The binder covers a patch of strands and loops on a bacterial DUF4160 domain-containing protein, a surface that mixes aromatic and charged side chains and includes the N-terminus. The binder is an antibody Fv, with VH and VL each numbered sequentially. Every structure and binding effect here is a computational prediction, and none comes from experiment.

Target: MPTVKNISSPYRFFFYSFDCNEPMHVHVQRERMACKFWLEPIALSKNHGFTSKELNTIREIIYNNRNKIVEAWHEHCGEASRSEN

Starting design: VH: DVQLQESGPSLVKPSQTLSLTCSVTGDSTTFPTWSWIRKFPGNRLEYMGYVDDDGRTNYNPSLKSRISITRDTSKNQYYLDLNSVTTEDTATYYCANGFMDYWGQGTLVTVSA VL: DIVLTQSPATLSVTPGNSVSLSCRASQSVNDDFHWYQQKSHESPRLLIKYASERASGIPSRFRGRGRGTRFRLSINSVETEDFGMYFCQQSNSMPMTFGGGTKLEIK

Predicted structure:
Amino acid sequence: MPTVKNISSPYRFFFYSFDCNEPMHVHVQRERMACKFWLEPIALSKNHGFTSKELNTIREIIYNNRNKIVEAWHEHCGEASRSEN
Amino acid sequence: DVQLQESGPSLVKPSQTLSLTCSVTGDSTTFPTWSWIRKFPGNRLEYMGYVDDDGRTNYNPSLKSRISITRDTSKNQYYLDLNSVTTEDTATYYCANGFMDYWGQGTLVTVSA
Amino acid sequence: DIVLTQSPATLSVTPGNSVSLSCRASQSVNDDFHWYQQKSHESPRLLIKYASERASGIPSRFRGRGRGTRFRLSINSVETEDFGMYFCQQSNSMPMTFGGGTKLEIK
Repeated sequence: MPTVKNISSPYRFFFYSFDCNEPMHVHVQRERMACKFWLEPIALSKNHGFTSKELNTIREIIYNNRNKIVEAWHEHCGEASRSEN
Repeated sequence: DVQLQESGPSLVKPSQTLSLTCSVTGDSTTFPTWSWIRKFPGNRLEYMGYVDDDGRTNYNPSLKSRISITRDTSKNQYYLDLNSVTTEDTATYYCANGFMDYWGQGTLVTVSA
Repeated sequence: DIVLTQSPATLSVTPGNSVSLSCRASQSVNDDFHWYQQKSHESPRLLIKYASERASGIPSRFRGRGRGTRFRLSINSVETEDFGMYFCQQSNSMPMTFGGGTKLEIK
């Protein structure tokens, strides 16, 4: 579950190692709370304990860092390897 | 608060399938993934794998096709099946949430003829 | 698999003294690195997450540091309840792996 680096926030952005067979997304964690957002388009997939206010904050952080998160996704999933499959 | 409890047989014969249940009770919070971990005699811990909200799984390659992790969302239960066990599968088995900050108490399973 | 090597295997300490435990990864895990305590007849307990963040309810005498391949857990002024096993764990790459443990025992 590698962490996406260089996002300044109280939230941890990360990937599960085997999520690469799905459309691009990112998992977000703070304390016991977790959620999943699709990246194309940016949309909430699942929420475990975040408030609507927090989800709006998280959505804004994802929007502002989308290129970084997408780059980290491709690095994690090895886009060249996936293209060959 | 969240509580996890493993249950199942404490003794399994070689070549059989080891089957364990993790029952989750307490707060209504549902974690996105659930893990199984085992501790061998001699204090070696091995991460076995997880199951997510959609029933998708991710297994330690060392267990190859012997392992199956499933869930029953209606019962808030998670299951481990380990096929074709040998004495080397003797261990204490734990369930935990995906962040591994909540663990069950563990259950010792002995594989012996 | 990423191998985590813990040292020392056993650490004897008089309560009140401070100790430091080491863990080395065979390749970089960035800060996707965690420390657990396990006392006799108990389940593992998360102490430090992401190299340096104390888990909820963990006393401030426990401190983690490191990044990449070298990590340390410090326990200032060891208390009697601190004796037991300590494990490092990485979550950067699957399979997640644990170190072999350090036993902290009374001197």

Binder residues always carry a VH or VL label, and unlabelled residues belong to the target. At the start, VH lies across the strand residues F14, Q29, A34, K46 and H48 and reaches the loop residues Y16, F18, E22 and R32. VL covers M1, P2, T3, K5, R12 and S17.

The first step combines Y to S at position 102 of VH with D to N at position 32 of VL. VH Y102 rests against R32. VL D32 packs on P2, hydrogen-bonds to T3 and its backbone, and forms a salt bridge with R12. Modelled with the target, the variant seems a weaker binder than the start and is dropped. It has no reliable placement, and either the lost ring or the lost charge could be responsible.

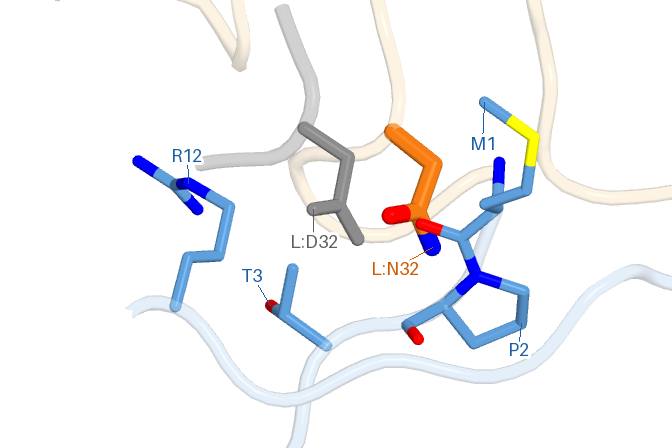
D to N at VL position 32 near M1, P2, T3 and R12, with the old side chain gray, the new one orange and the target's residues blue. Dashes in these pictures mark polar contacts in a single prediction; a bond that most other predictions lack is treated as absent in the text.

Next come F to P at position 31 of VH, where the ring only grazes R32, and D to G at position 32 of VL, the partner of P2, T3 and R12. The variant is predicted to lose affinity and is set aside. Its position is again uncertain. Glycine cannot make aspartate's side-chain bonds, but proline may also distort its loop.

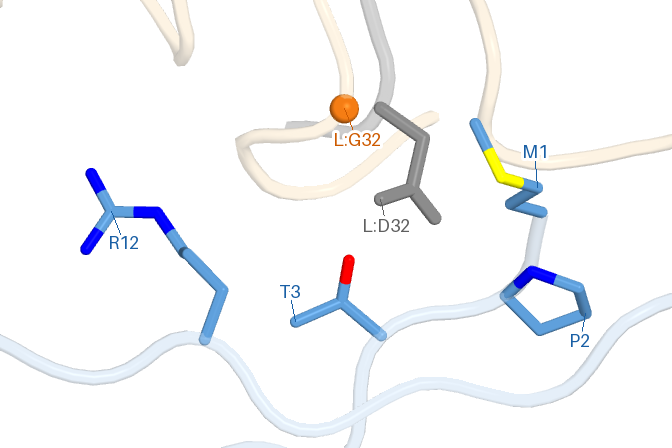
D to G at VL position 32, with M1, P2, T3 and R12.

The following step is N to A at position 58 of VH, where asparagine packs against F18 from CDR-H2. Predicted binding is stronger, and this becomes the best design so far. Alanine only brushes S17 and F18, but VH Y50 gains a hydrogen bond to the S17 backbone, VH D52 packs on F18 and VL D32 packs on T3. VL N30 loses its bond to K5, and VL M94 eases off S17. The smaller side chain probably lets its neighbours settle around the target loop.

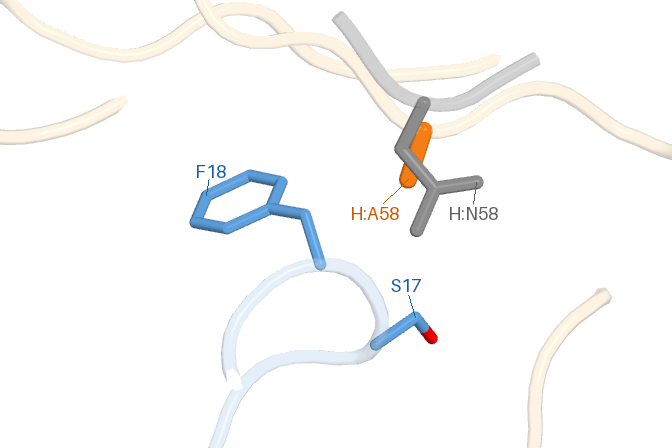
N to A at VH position 58, beside S17 and F18.

Now consider R to K at position 56 of VH. Arginine packs on F18 and forms a salt bridge with E22, close to the like-charged K36. With lysine engineered in, the target is expected to find the binder an unchanged partner, so the mutation is not kept. Lysine reproduces these contacts, suggesting that either long, positive side chain serves.

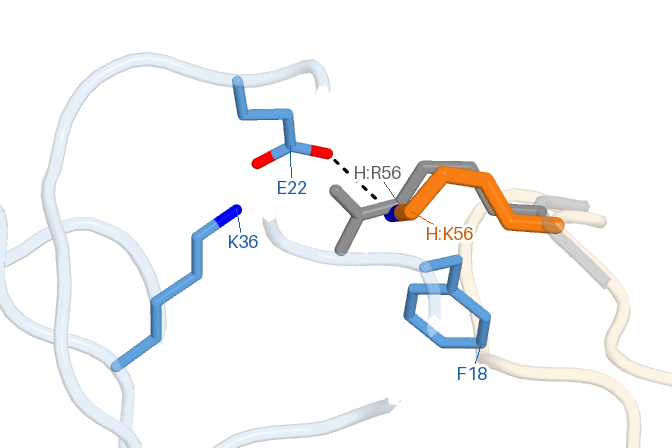
R to K at VH position 56, among F18, E22 and K36.

R to T at position 56 of VH, the contact for F18 and E22, is then paired with S to R at position 93 of VL, which skims M1. Together they severely compromise computed affinity and are discarded. No dependable complex emerges. Threonine lacks the charge to pair with E22, while the new arginine could crowd the N-terminus, and the two effects cannot be separated.

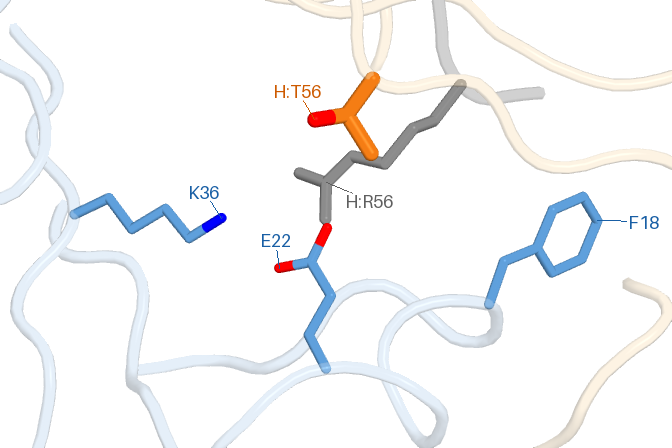
R to T at VH position 56, with F18, E22 and K36.

Another step joins T to I at position 29 of VH, a slight contact with R32, and R to K at position 56 of VH, beside F18 and E22. The prediction is a probably neutral change, and neither is adopted. Isoleucine finds no lasting contact, while lysine holds F18 and E22. VH F31 gains packing on A34 and H48, perhaps offsetting losses that include the bond from VH D53 to H48 and the packing of VH F99 on F14.

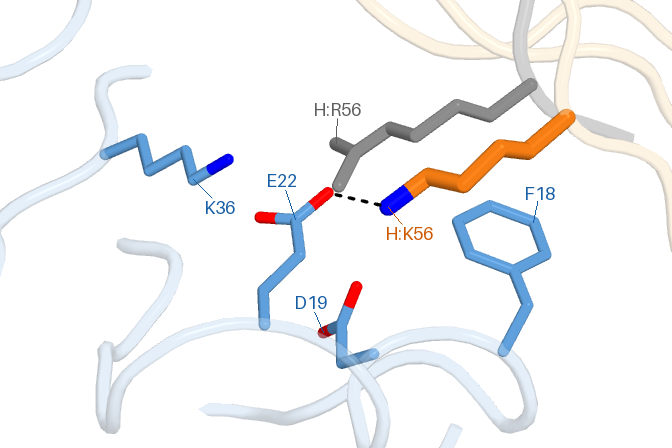
R to K at VH position 56, near F18, D19, E22 and K36.

T to S at position 30 of VH removes a methyl group from a CDR-H1 residue now only lightly touching H48. The modelled variant seems no different as a binder and is not retained. Serine grazes R32 and H48, so the methyl probably contributes little.

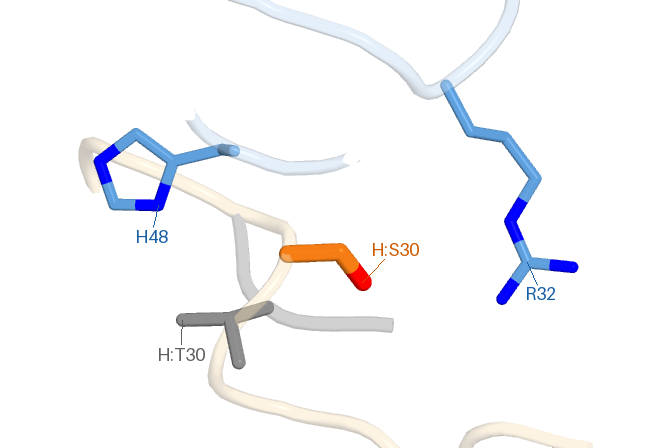
T to S at VH position 30, next to R32 and H48.

In CDR-H3, F to G at position 99 of VH removes the ring that packs on F14 and Q29. The variant loses predicted affinity and is dropped. It cannot be placed with confidence. Phenylalanine likely supplies a broad nonpolar contact with these strands, whereas glycine leaves a gap and a more flexible loop.

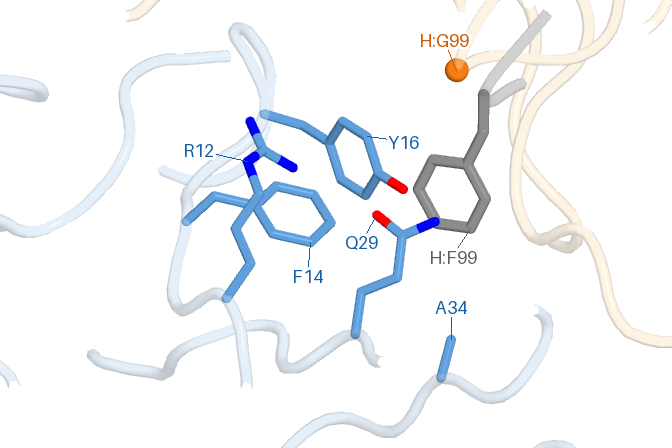
F to G at VH position 99, with R12, F14, Y16, Q29 and A34.

R to K at position 56 of VH, facing F18 and E22, next accompanies N to R at position 92 of VL, which brushes M1 and P2. Computed binding is about the same, so the best design so far stands. Lysine keeps both partners and the new arginine packs on P2, but VH D27 loses its salt bridge with R32. The gain and loss may cancel.

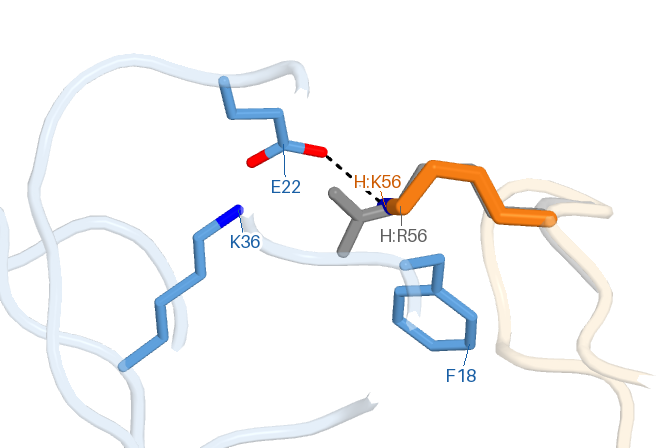
R to K at VH position 56, alongside F18, E22 and K36.

A to Y at position 58 of VH puts a large ring where alanine skims S17 and F18. The target is predicted to find this a looser partner, and alanine stays. Tyrosine packs on S17, as does VL M94, but it does not touch F18. Added contact need not mean a better fit, and the ring may simply be too bulky here.

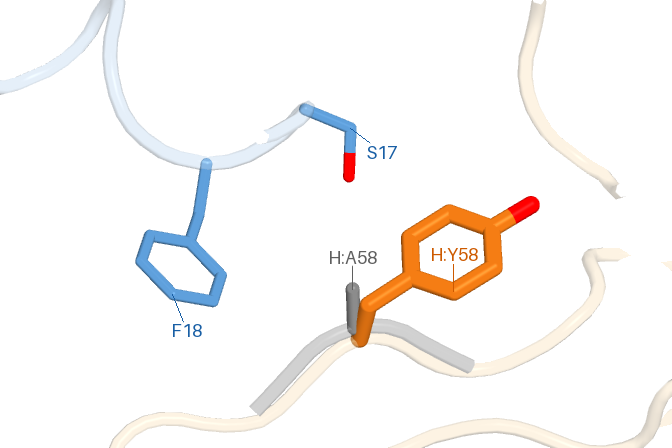
A to Y at VH position 58, beside S17 and F18.

The next pair is R to K at position 56 of VH, still against F18 and E22, and M to D at position 94 of VL, a CDR-L3 residue just grazing S17. Introduced together, they improve predicted affinity, and both enter the best design so far. Lysine preserves arginine's contacts, while aspartate packs on S17 and hydrogen-bonds to it. Since lysine alone was neutral, aspartate probably brings the gain by giving serine a polar partner, although it is never tried alone.

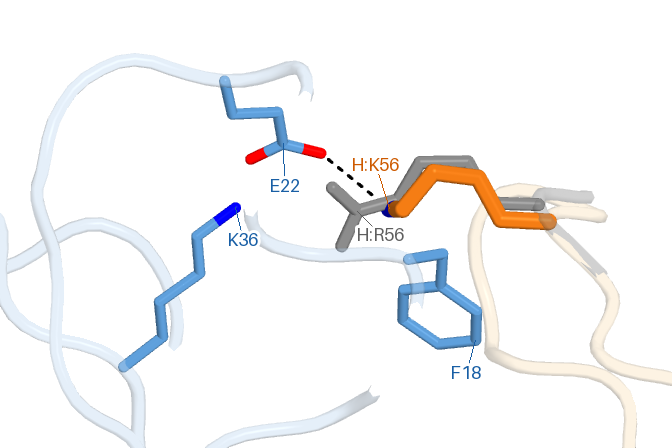
R to K at VH position 56, shown with F18, E22 and K36.

A to G at position 58 of VH removes the methyl that brushes S17 and F18. By prediction this is probably a worse binder, so alanine remains. Glycine only grazes F18. New contacts appear, including a bond from VH T33 to Y16, but VH D53 loses its salt bridge with K46, and VH Y50 and VL Y50 lose bonds to S17 and R12, respectively. With asparagine, tyrosine and glycine all behind alanine, the position seems to suit a small side chain that still steadies the backbone.

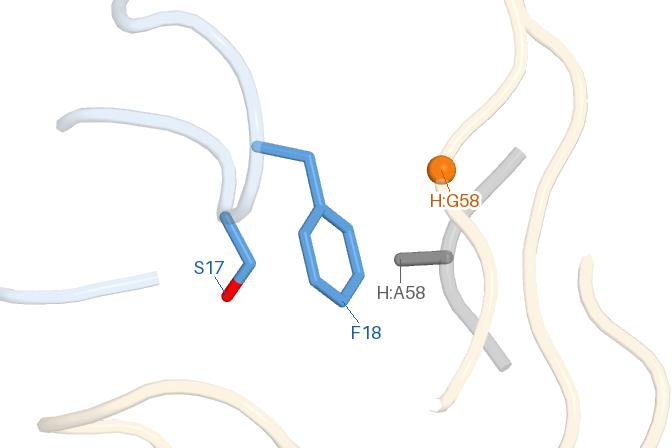
G in place of A at VH position 58, near S17 and F18.

T to G at position 29 of VH removes a side chain in marginal contact with R32. In the modelled complex the variant seems to bind no differently, and threonine is kept. Glycine makes no persistent contact, though VH F99 gains A34 and bonds around R12 rearrange. Like isoleucine earlier, it suggests that little depends on this side chain.

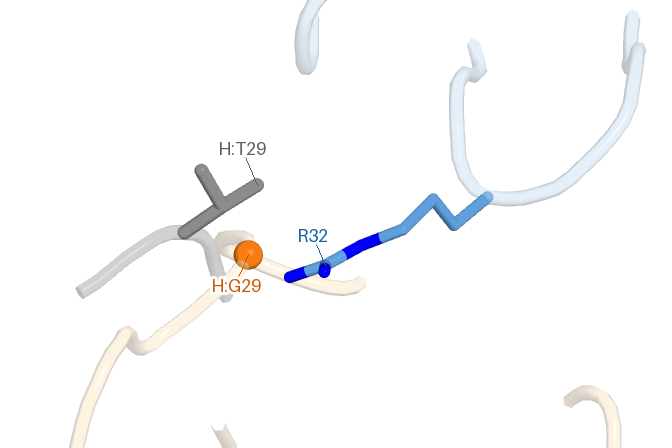
T to G at VH position 29, near R32.

Y to R at position 50 of VH replaces a CDR-H2 ring that packs on Y16 and F18 and hydrogen-bonds to S17 and its backbone. The variant is computed to lose affinity and is not kept. Arginine retains only F18, and VL D94 stops packing on S17. VH K56 gains a salt bridge with D19, but VH D52 and VH D54 come close to the like-charged D19 and E22. A charged group may sit poorly beside these aromatic rings.

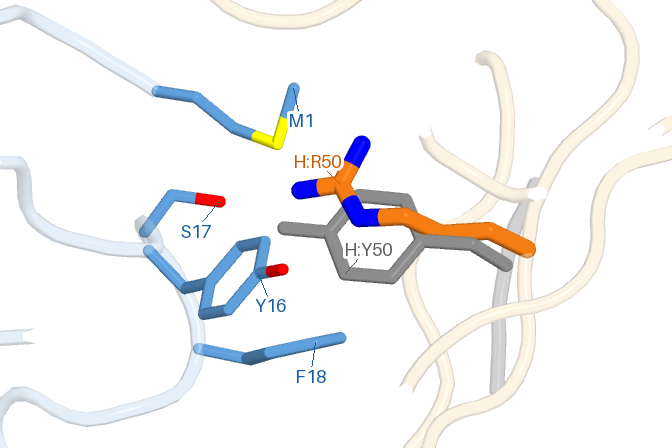
Y to R at VH position 50, with M1, Y16, S17 and F18.

Y to L at position 50 of VH replaces the same partner of Y16, S17 and F18. Predicted binding is stronger, making this the best design so far. Leucine also retains only F18, so the lost tyrosine contacts cannot alone explain arginine's result. Now VH A58 packs on F18, VH T33 hydrogen-bonds to Y16 and VH P32 packs on H48. A compact, nonpolar side chain probably lets these neighbours fit more closely.

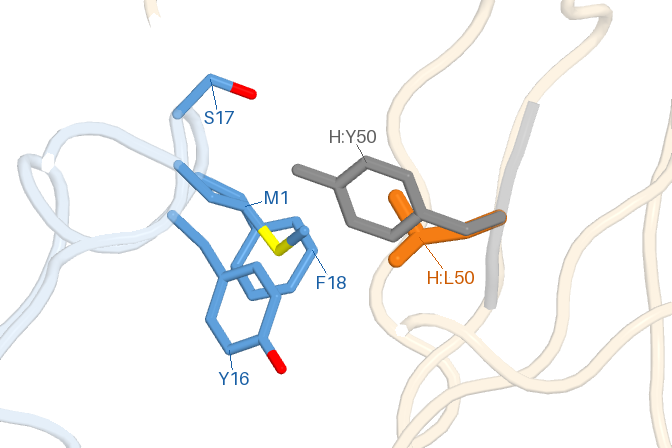
Y to L at VH position 50, with M1, Y16, S17 and F18.

S to K at position 91 of VL alters a residue whose backbone hydrogen-bonds to the backbone of M1. The target is expected to find this a far looser partner, and serine stays. The backbone bond survives and VH gains some packing, but VL D32 loses P2 and its bond to the T3 backbone, while VH F99 loses F14. The long, positive side chain may disturb the seating of the N-terminus.

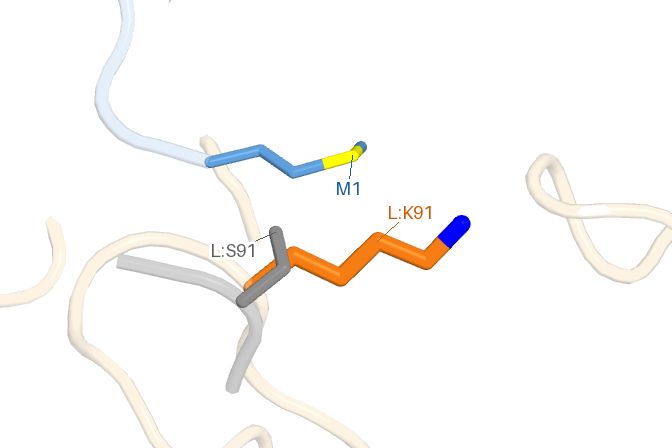
S to K at VL position 91, next to M1.

D to I at position 32 of VL changes the CDR-L1 residue that packs on P2 and hydrogen-bonds to T3. Introduced alone, it greatly compromises predicted affinity and is discarded. The model finds no trustworthy binding position. Isoleucine's side chain cannot hydrogen-bond, which suggests that aspartate helps anchor the N-terminus and may partly explain the earlier results with asparagine and glycine.

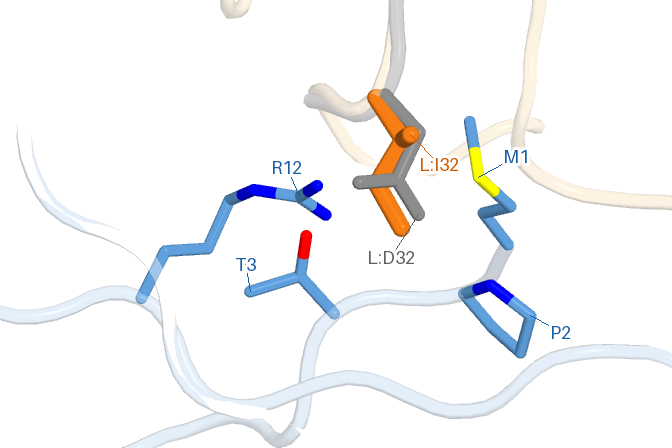
D to I at VL position 32, laid onto the earlier design's pose, with M1, P2, T3 and R12.

The best design overall carries Y to L at position 50, R to K at position 56 and N to A at position 58 of VH, plus M to D at position 94 of VL. It is predicted to bind far better than the start, with moderate confidence in its interface.

Final design: VH: DVQLQESGPSLVKPSQTLSLTCSVTGDSTTFPTWSWIRKFPGNRLEYMGLVDDDGKTAYNPSLKSRISITRDTSKNQYYLDLNSVTTEDTATYYCANGFMDYWGQGTLVTVSA VL: DIVLTQSPATLSVTPGNSVSLSCRASQSVNDDFHWYQQKSHESPRLLIKYASERASGIPSRFRGRGRGTRFRLSINSVETEDFGMYFCQQSNSDPMTFGGGTKLEIK

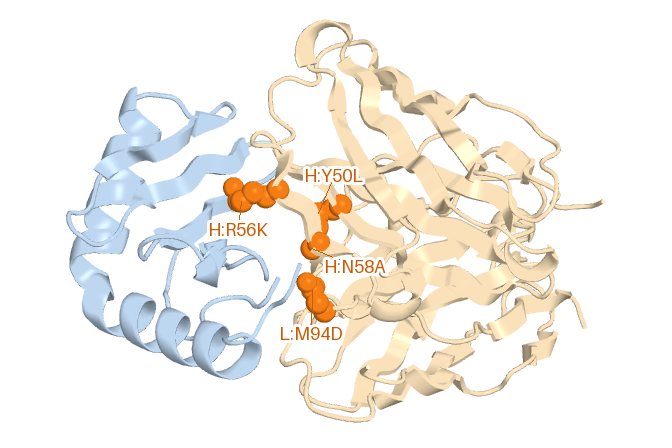
The whole final complex, with the target pale blue, the binder pale orange and the side chains that differ from the start as orange spheres.

For this target, the predictions favor a close fit around S17 and F18: compact nonpolar leucine at VH 50, alanine at VH 58 and probably a hydrogen-bonding aspartate at VL 94. They favor keeping aspartate at VL 32 for T3, small serine at VL 91 beside M1, phenylalanine at VH 99 against F14 and Q29, and lysine or arginine at VH 56 for E22. VH D53 and VH D54 pair with K46 but are never varied, while VH 29 and VH 30 appear tolerant. The predictions weigh against arginine at VH 50, tyrosine or glycine at VH 58, glycine at VH 99 and, most strongly among single mutations, lysine at VL 91 or isoleucine at VL 32.